# Fitting a minibinder to an Archaeoglobales SHSP domain

A cysteine lies at the heart of this site, on a target strand where a binder can meet both backbone and side chains. The target is an SHSP domain-containing protein from Archaeoglobales, possibly just one domain of it.

Target sequence: MATVVCPDVFVSHDEKDENLLIDVFLPGAEKETIRLSFTKSGFCVEARDENRDITYFGCFTLAHEVFPDKAKAKFENGVLRITVPFKKEETFEIKVE

Starting minibinder, 92 residues: HRKYRSIEVEYPFKKIDEDGNEVEYNLKAKLFYTKNELFIQFDAYLKNLTKEDRKEVFEKLEELIVEEAKKYGLDEEEIKRKIKDILKLLNQ

Here is the predicted structure of the unmutated complex.
């Protein structure tokens, strides 16, 4: 059975507080092996480093609901950088009479 | 500024291997939470389990996660829903 390792993950918000920014660290992974899937509330990622015979795998919940059909991902320098818009909580100002 | 607490829950999952021997895997979930937010990271070894074994493991991890959530007043039903959604992703 091949070695399976959970990748490191960092989550942040962009400047406008409109997108979750998710960095998944996959050193040595081959881009064509990367599998990424989302729901509204979480994601799973898989990737292979064939030279070291390592499988990266992780599933994570998110604190915010996202729009999974609008997720975009770019892999560069061993990092999978994901941008996905999230649903903000609505606020309503209440008149005081 | 946010400060996350982290707690790990674990379940000693047992199965019969190819040689008929009982083996045990200590499967984990890491919970990172603040007052109003919960982020859960599931054990990478879940990749190597069958769909049926994953169902058992997720049921047990869910019980443990919900028990921790009760201590901190988190929304138990939302947590259960998130866990079920992850299992669906894992099994596709």
């Amino acid at each position: 059975m091949a070695t399976v390792v959970c990748p490191d993950v960092f989550v942040s918000h962009d400047e406008k507080d409109e997108n979750l920014l998710i960095d998944v660290f996959l050193p040595g992974a081959e881009k064509e092996t990367i599998r990424l899937s989302f729901t509204k509330s979480g994601f799973c990622v898989e990737a292979r480093d064939e030279n070291r015979d390592i499988t990266y795998f992780g599933c994570f919940t998110l604190a915010h609901e996202v729009f999974p059909d609008k997720a975009k991902a770019k892999f560069e320098n061993g990092v999978l950088r994901i941008t996905v818009p999230f649903k903000k909580e609505e606020t309503f100002e209440i008149k005081v009479e | 500024h946010r400060k996350y607490r982290s707690i790990e829950v674990e379940y000693p999952f047992k199965k019969i291997d190819e040689d008929g021997n009982e083996v045990e895997y200590n499967l984990k979930a890491k919970l990172f939470y603040t007052k109003n937010e919960l982020f859960i990271q599931f054990d990478a070894y879940l990749k190597n389990l069958t769909k049926e074994d994953r169902k058992e493991v997720f049921e047990k991890l869910e019980e443990l996660i919900v028990e921790e959530a009760k201590k901190y007043g988190l929304d138990e039903e939302e947590i259960k829903r998130k866990i079920k959604d992850i299992l669906k992703l894992l099994n596709q």

All structures and binding effects here are computed predictions, not experimental measurements.

In the starting model, binder strand 3 pairs with the target backbone at C59 and T61. Binder helix 3 lies against the target stretch from S37 to C44, while helix 1 meets target V4, V5, C6, E46 and F57. Every mutation is in the binder, and each mutant is built on the running best and compared with it.

## Strand 3 and helix 3

Q: Is there any binding benefit from F42->Y?

A: No predicted benefit and no real harm, so the starting design stays. On strand 3, both rings rest against target C59. Tyrosine adds contact with target F60 and T61 and a hydrogen bond to T61, but binder I40 loses one to that threonine, so the changes may cancel.

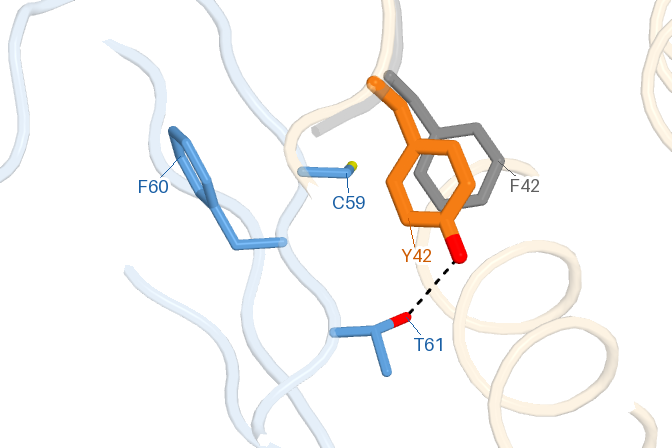
F42->Y beside target C59, F60 and T61, with the old side chain gray, the new one orange and target residues blue. These views use one predicted model apiece and draw its polar contacts as dashes; the description keeps to bonds found in a majority of the models.

Q: Is the effect of L89->E/L90->Y on affinity positive, negative, or null?

A: Strongly negative, by prediction. On helix 3, L89 nestles among target S37, F38, T39, F43 and C44, while L90 covers target F57 and C59. The mutant cannot be placed reliably on the target. Burying a charge at 89 is a plausible cause, though the two mutations are not separated.

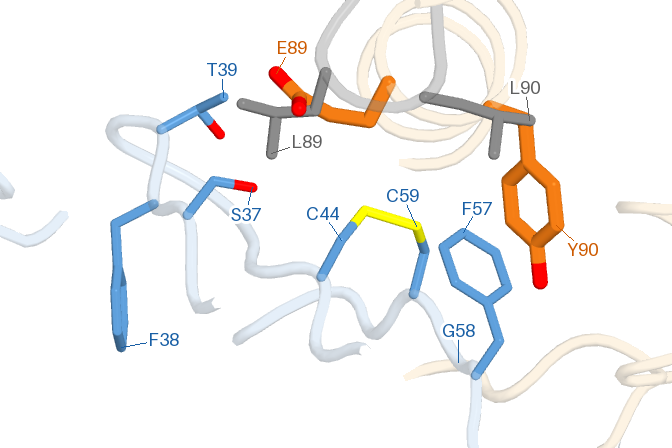
L89->E/L90->Y with target S37, F38, T39, C44, F57 and C59.

Q: Does L38->M/K88->N strengthen or weaken the complex with the target?

A: It strengthens the modelled complex, and both mutations enter the running best. Strand 3's L38 only grazes target T61, L62 and A63, and methionine grazes just A63. Neither residue at 88, on helix 3, keeps a lasting target contact. Elsewhere, binder K47 reaches target T55, and binder R81 and D85 gain contacts with target S41. Any benefit seems indirect, and neither mutation can take the credit alone.

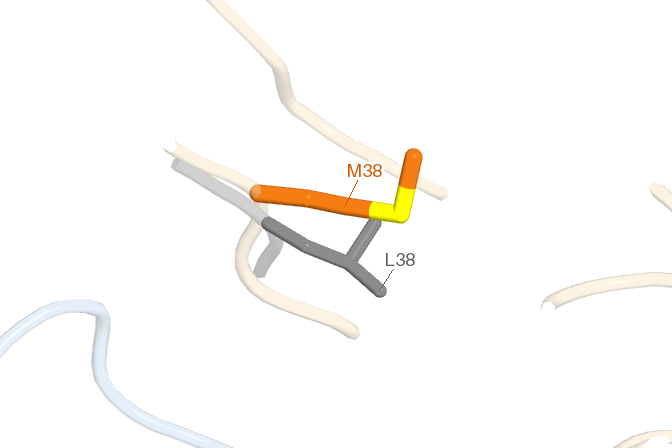
L38->M, with no target residue near enough to draw.

Q: Any binding benefit from D85->H?

A: None: it is predicted to be a major liability. This helix 3 aspartate lies against target S41 and hydrogen-bonds to it. Histidine keeps a bond but loses the close fit, and binder R81 loses its own bond to that serine. The ring may be too bulky for this polar cluster.

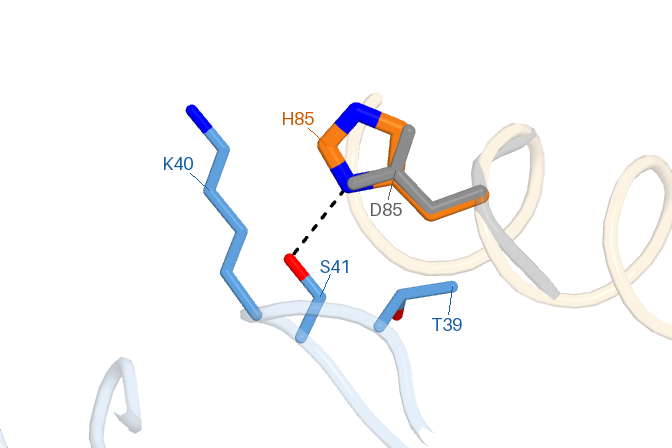
D85->H near target T39, K40 and S41.

Q: Is the effect of R2->V/L89->M positive, negative, or null?

A: Negative, with a large drop in predicted affinity. Loop position 2 has no steady hold on the target before or after. M89 touches the same target residues as leucine, although binder R81 and D85 lose contacts with target S41. Flexible methionine may fill the pocket less snugly, but the contacts hardly explain so large a loss.

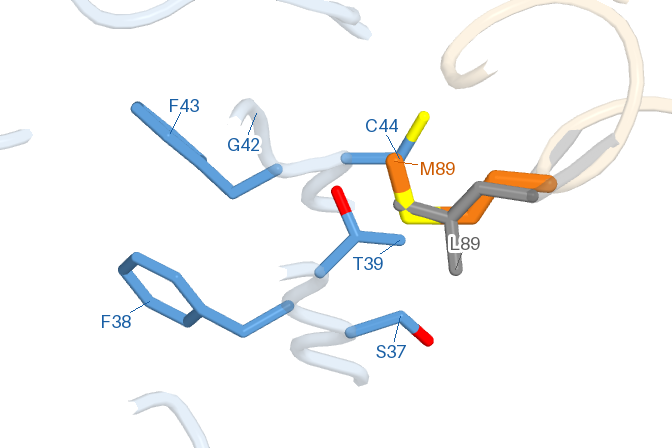
L89->M among target S37, F38, T39, G42, F43 and C44.

Q: Does F42->I strengthen or weaken the complex?

A: It weakens the predicted complex greatly. F42 pairs its backbone with target C59 and lays its ring against it, whereas the isoleucine mutant finds no dependable binding arrangement. Since tyrosine is tolerated, this strand position probably needs an aromatic ring.

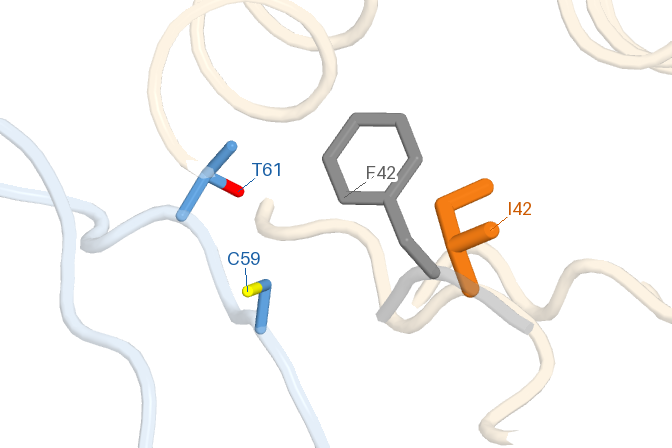
F42->I beside target C59 and T61.

## Helix 1 and the paired strand

Q: Does A44->H bring any binding benefit?

A: None, as the model makes it a liability. This helix 1 alanine tucks against target V4, V5 and C6. Histidine keeps those neighbours and bonds to the V4 backbone, but binder I86 loses touch with target F60 and T61. A larger side chain may nudge the binder out of place.

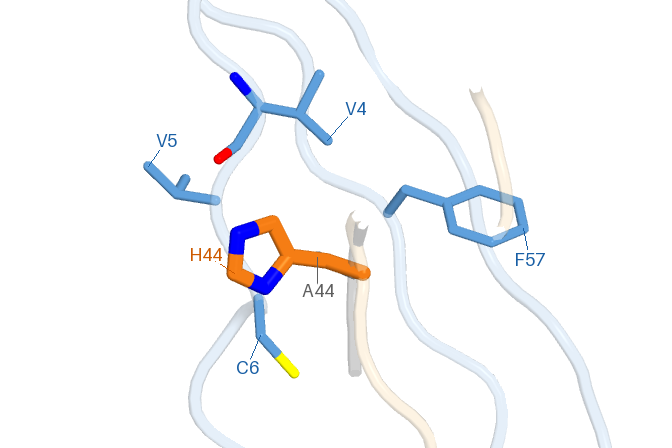
A44->H with target V4, V5, C6 and F57.

Q: Is K47->G positive, negative, or null for affinity?

A: Sharply negative in the prediction. From helix 1, K47 lies along target E46, T55 and F57 and forms a salt bridge with E46. Glycine merely brushes F57. The likely costs are lost side-chain packing and a floppier helix.

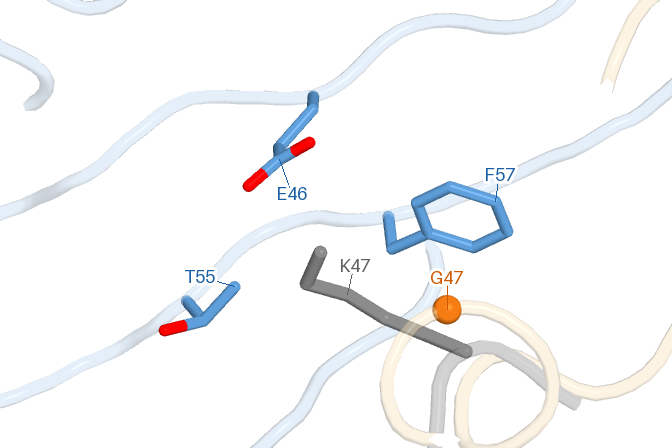
K47->G facing target E46, T55 and F57.

Q: Does I40->V make the complex stronger or weaker?

A: Much weaker, as computed. Valine preserves strand 3's backbone hydrogen bonds to target T61 but loses isoleucine's packing against it, and helix 3 sheds contacts with target S41 and T61. Backbone pairing alone is apparently not enough, and one carbon of reach seems to matter.

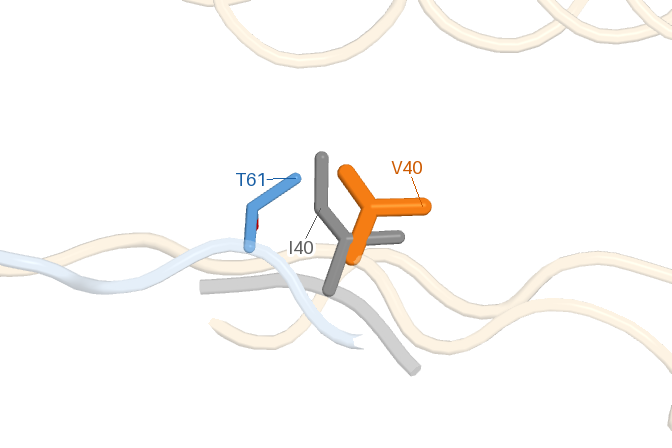
I40->V next to target T61.

Q: Is there a binding benefit from I40->Y/Q41->W?

A: No, the pair is a severe predicted liability. In the running best, I40 sits on target T61 and Q41 on target C6 and F60. With both enlarged, no trustworthy bound structure emerges. The rings may crowd the strand pairing, and either could be responsible.

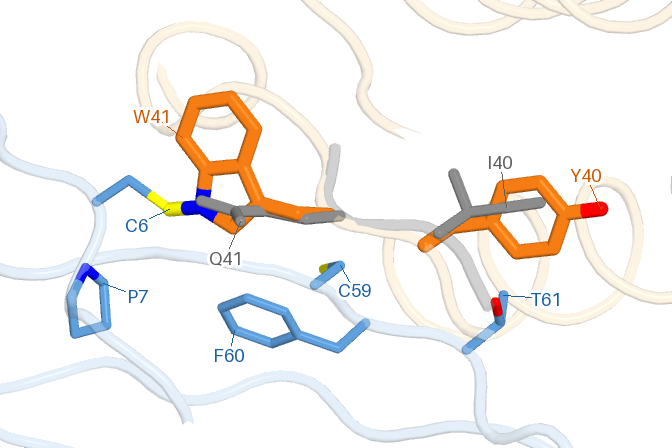
I40->Y/Q41->W with target C6, P7, C59, F60 and T61.

Q: Is the effect of R2->E/A44->D on affinity positive, negative, or null?

A: The expected effect is heavily negative. Position 2 again makes no stable contact. D44 touches target V4 but gives up alanine's contacts with V5 and C6, and binder K47 loses packing on target E46 and T55. A carboxylate probably suits this nonpolar patch poorly, though R2->E may contribute.

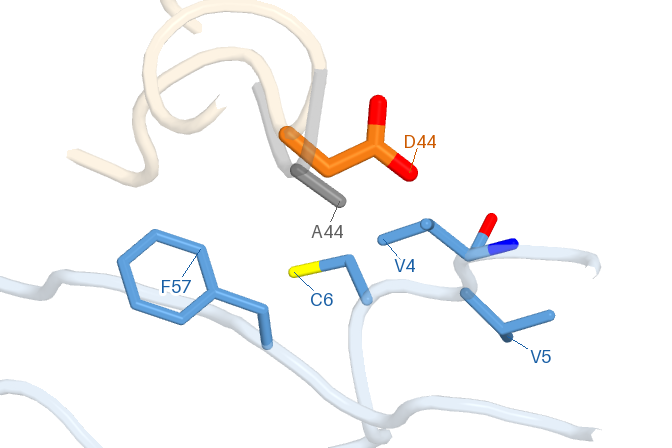
A44->D near target V4, V5, C6 and F57.

## Across the strand and both contact helices

Q: Does F42->Y/L90->Y strengthen or weaken the complex?

A: It weakens the modelled complex. Y42 again gains a bond to target T61 while binder I40 loses one, and Y90 keeps leucine's partners, target F57 and C59. Binder Y4 newly reaches target F10 and V11, while binder E37 leaves target A63, suggesting a shifted fit. Because F42->Y alone was about neutral on the starting design, suspicion falls on the bulkier residue at 90.

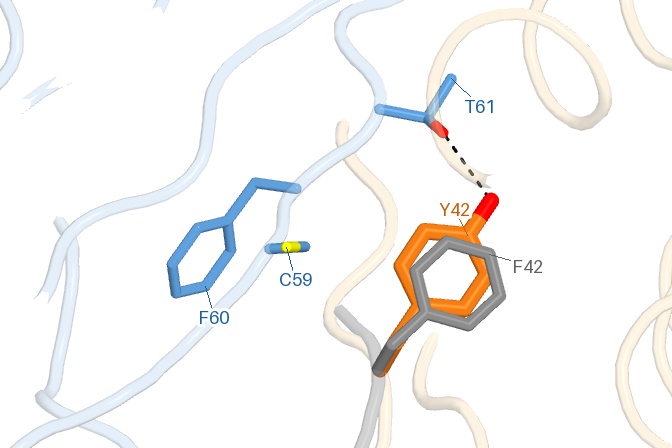
F42->Y with target C59, F60 and T61.

Q: Any binding benefit from N48->F/K82->Q?

A: None, and the predicted penalty is large. On helix 1, F48 settles against target V4, which asparagine only skims. On helix 3, Q82 retains lysine's bond to the target L62 backbone and adds one to T61, but leaves target S41. Losing lysine's length or charge may hurt, as may the new ring; the contacts do not say which.

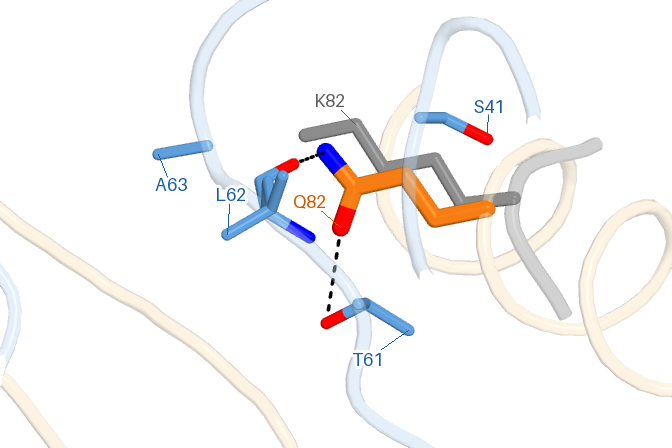
K82->Q among target S41, T61, L62 and A63.

Q: Is the effect of I40->K positive, negative, or null?

A: Deeply negative for predicted binding. Isoleucine holds target T61 through both backbone and side chain, while the lysine mutant has no reliable placement. Together with the valine result, this suggests a need for a nonpolar side chain of isoleucine's size.

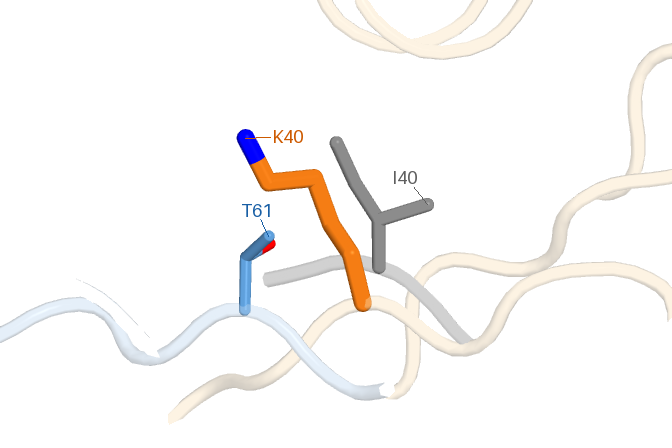
I40->K beside target T61.

Q: Does K47->I strengthen or weaken the complex with the target?

A: It strengthens the predicted complex and joins the running best. Isoleucine gives up the salt bridge to target E46 and the contact with T55, but still leans on target E46 and F57 and now reaches V4. Read alongside glycine, this implies that nonpolar packing matters more here than charge, perhaps because water competes with an exposed salt bridge.

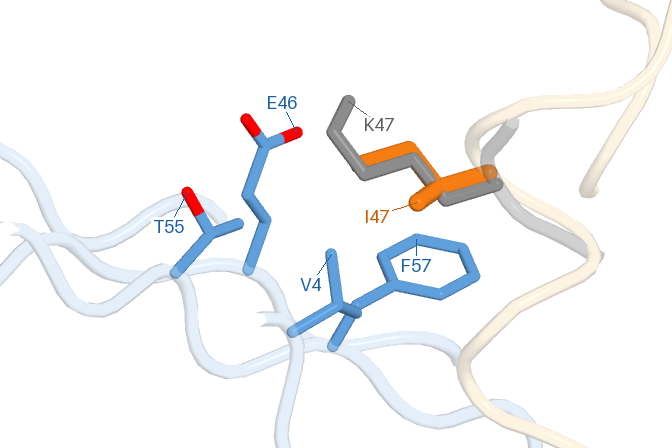
K47->I with target V4, E46, T55 and F57.

Q: Does L89->Q offer any binding benefit?

A: None: it is a serious liability in the model. Glutamine stays in leucine's pocket and hydrogen-bonds to target S37, but loses target F38. Binder I86 also slips from target F60, and binder L90 from target C59. The new bonds probably fail to repay the cost of burying a polar amide.

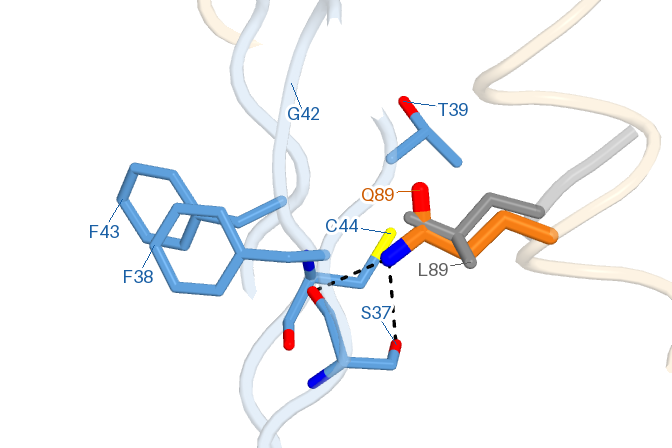
L89->Q among target S37, F38, T39, G42, F43 and C44.

## The whole interface

The best design overall carries L38->M/K47->I/K88->N. It is predicted to bind better than the start, and its interface is modelled with confidence.

Final sequence: HRKYRSIEVEYPFKKIDEDGNEVEYNLKAKLFYTKNEMFIQFDAYLINLTKEDRKEVFEKLEELIVEEAKKYGLDEEEIKRKIKDILNLLNQ

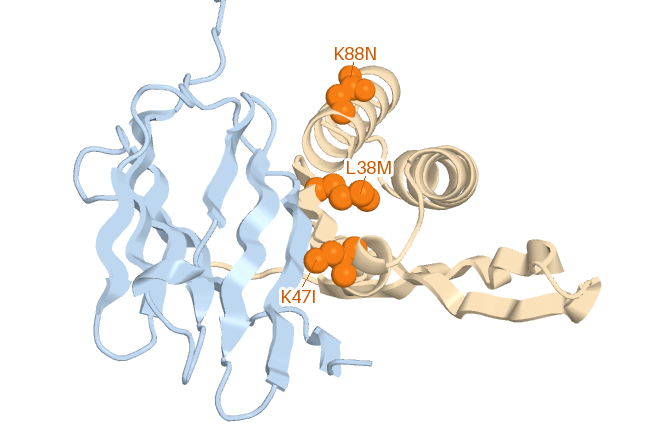
The final complex, with the target pale blue, the binder pale orange and side chains that differ from the start as orange spheres.

The predictions favor a binder strand paired with target C59 and T61, carrying isoleucine at 40 and phenylalanine or tyrosine at 42. On helix 1, they favor a small alanine at 44 against target C6 and a nonpolar isoleucine at 47 reaching target V4 and F57. On helix 3, they favor leucines at 89 and 90, with I86 packed alongside and K82 and D85 retained beside target S41. Binder M38 and N88 are supported only as a pair.

They argue against shortening binder positions 40 or 47, enlarging 44 or 90, and placing polar or charged groups at 40, 44 or 89, although some of this evidence comes from double mutants. On this surface, the models tend to reward a close nonpolar fit over an extra hydrogen bond.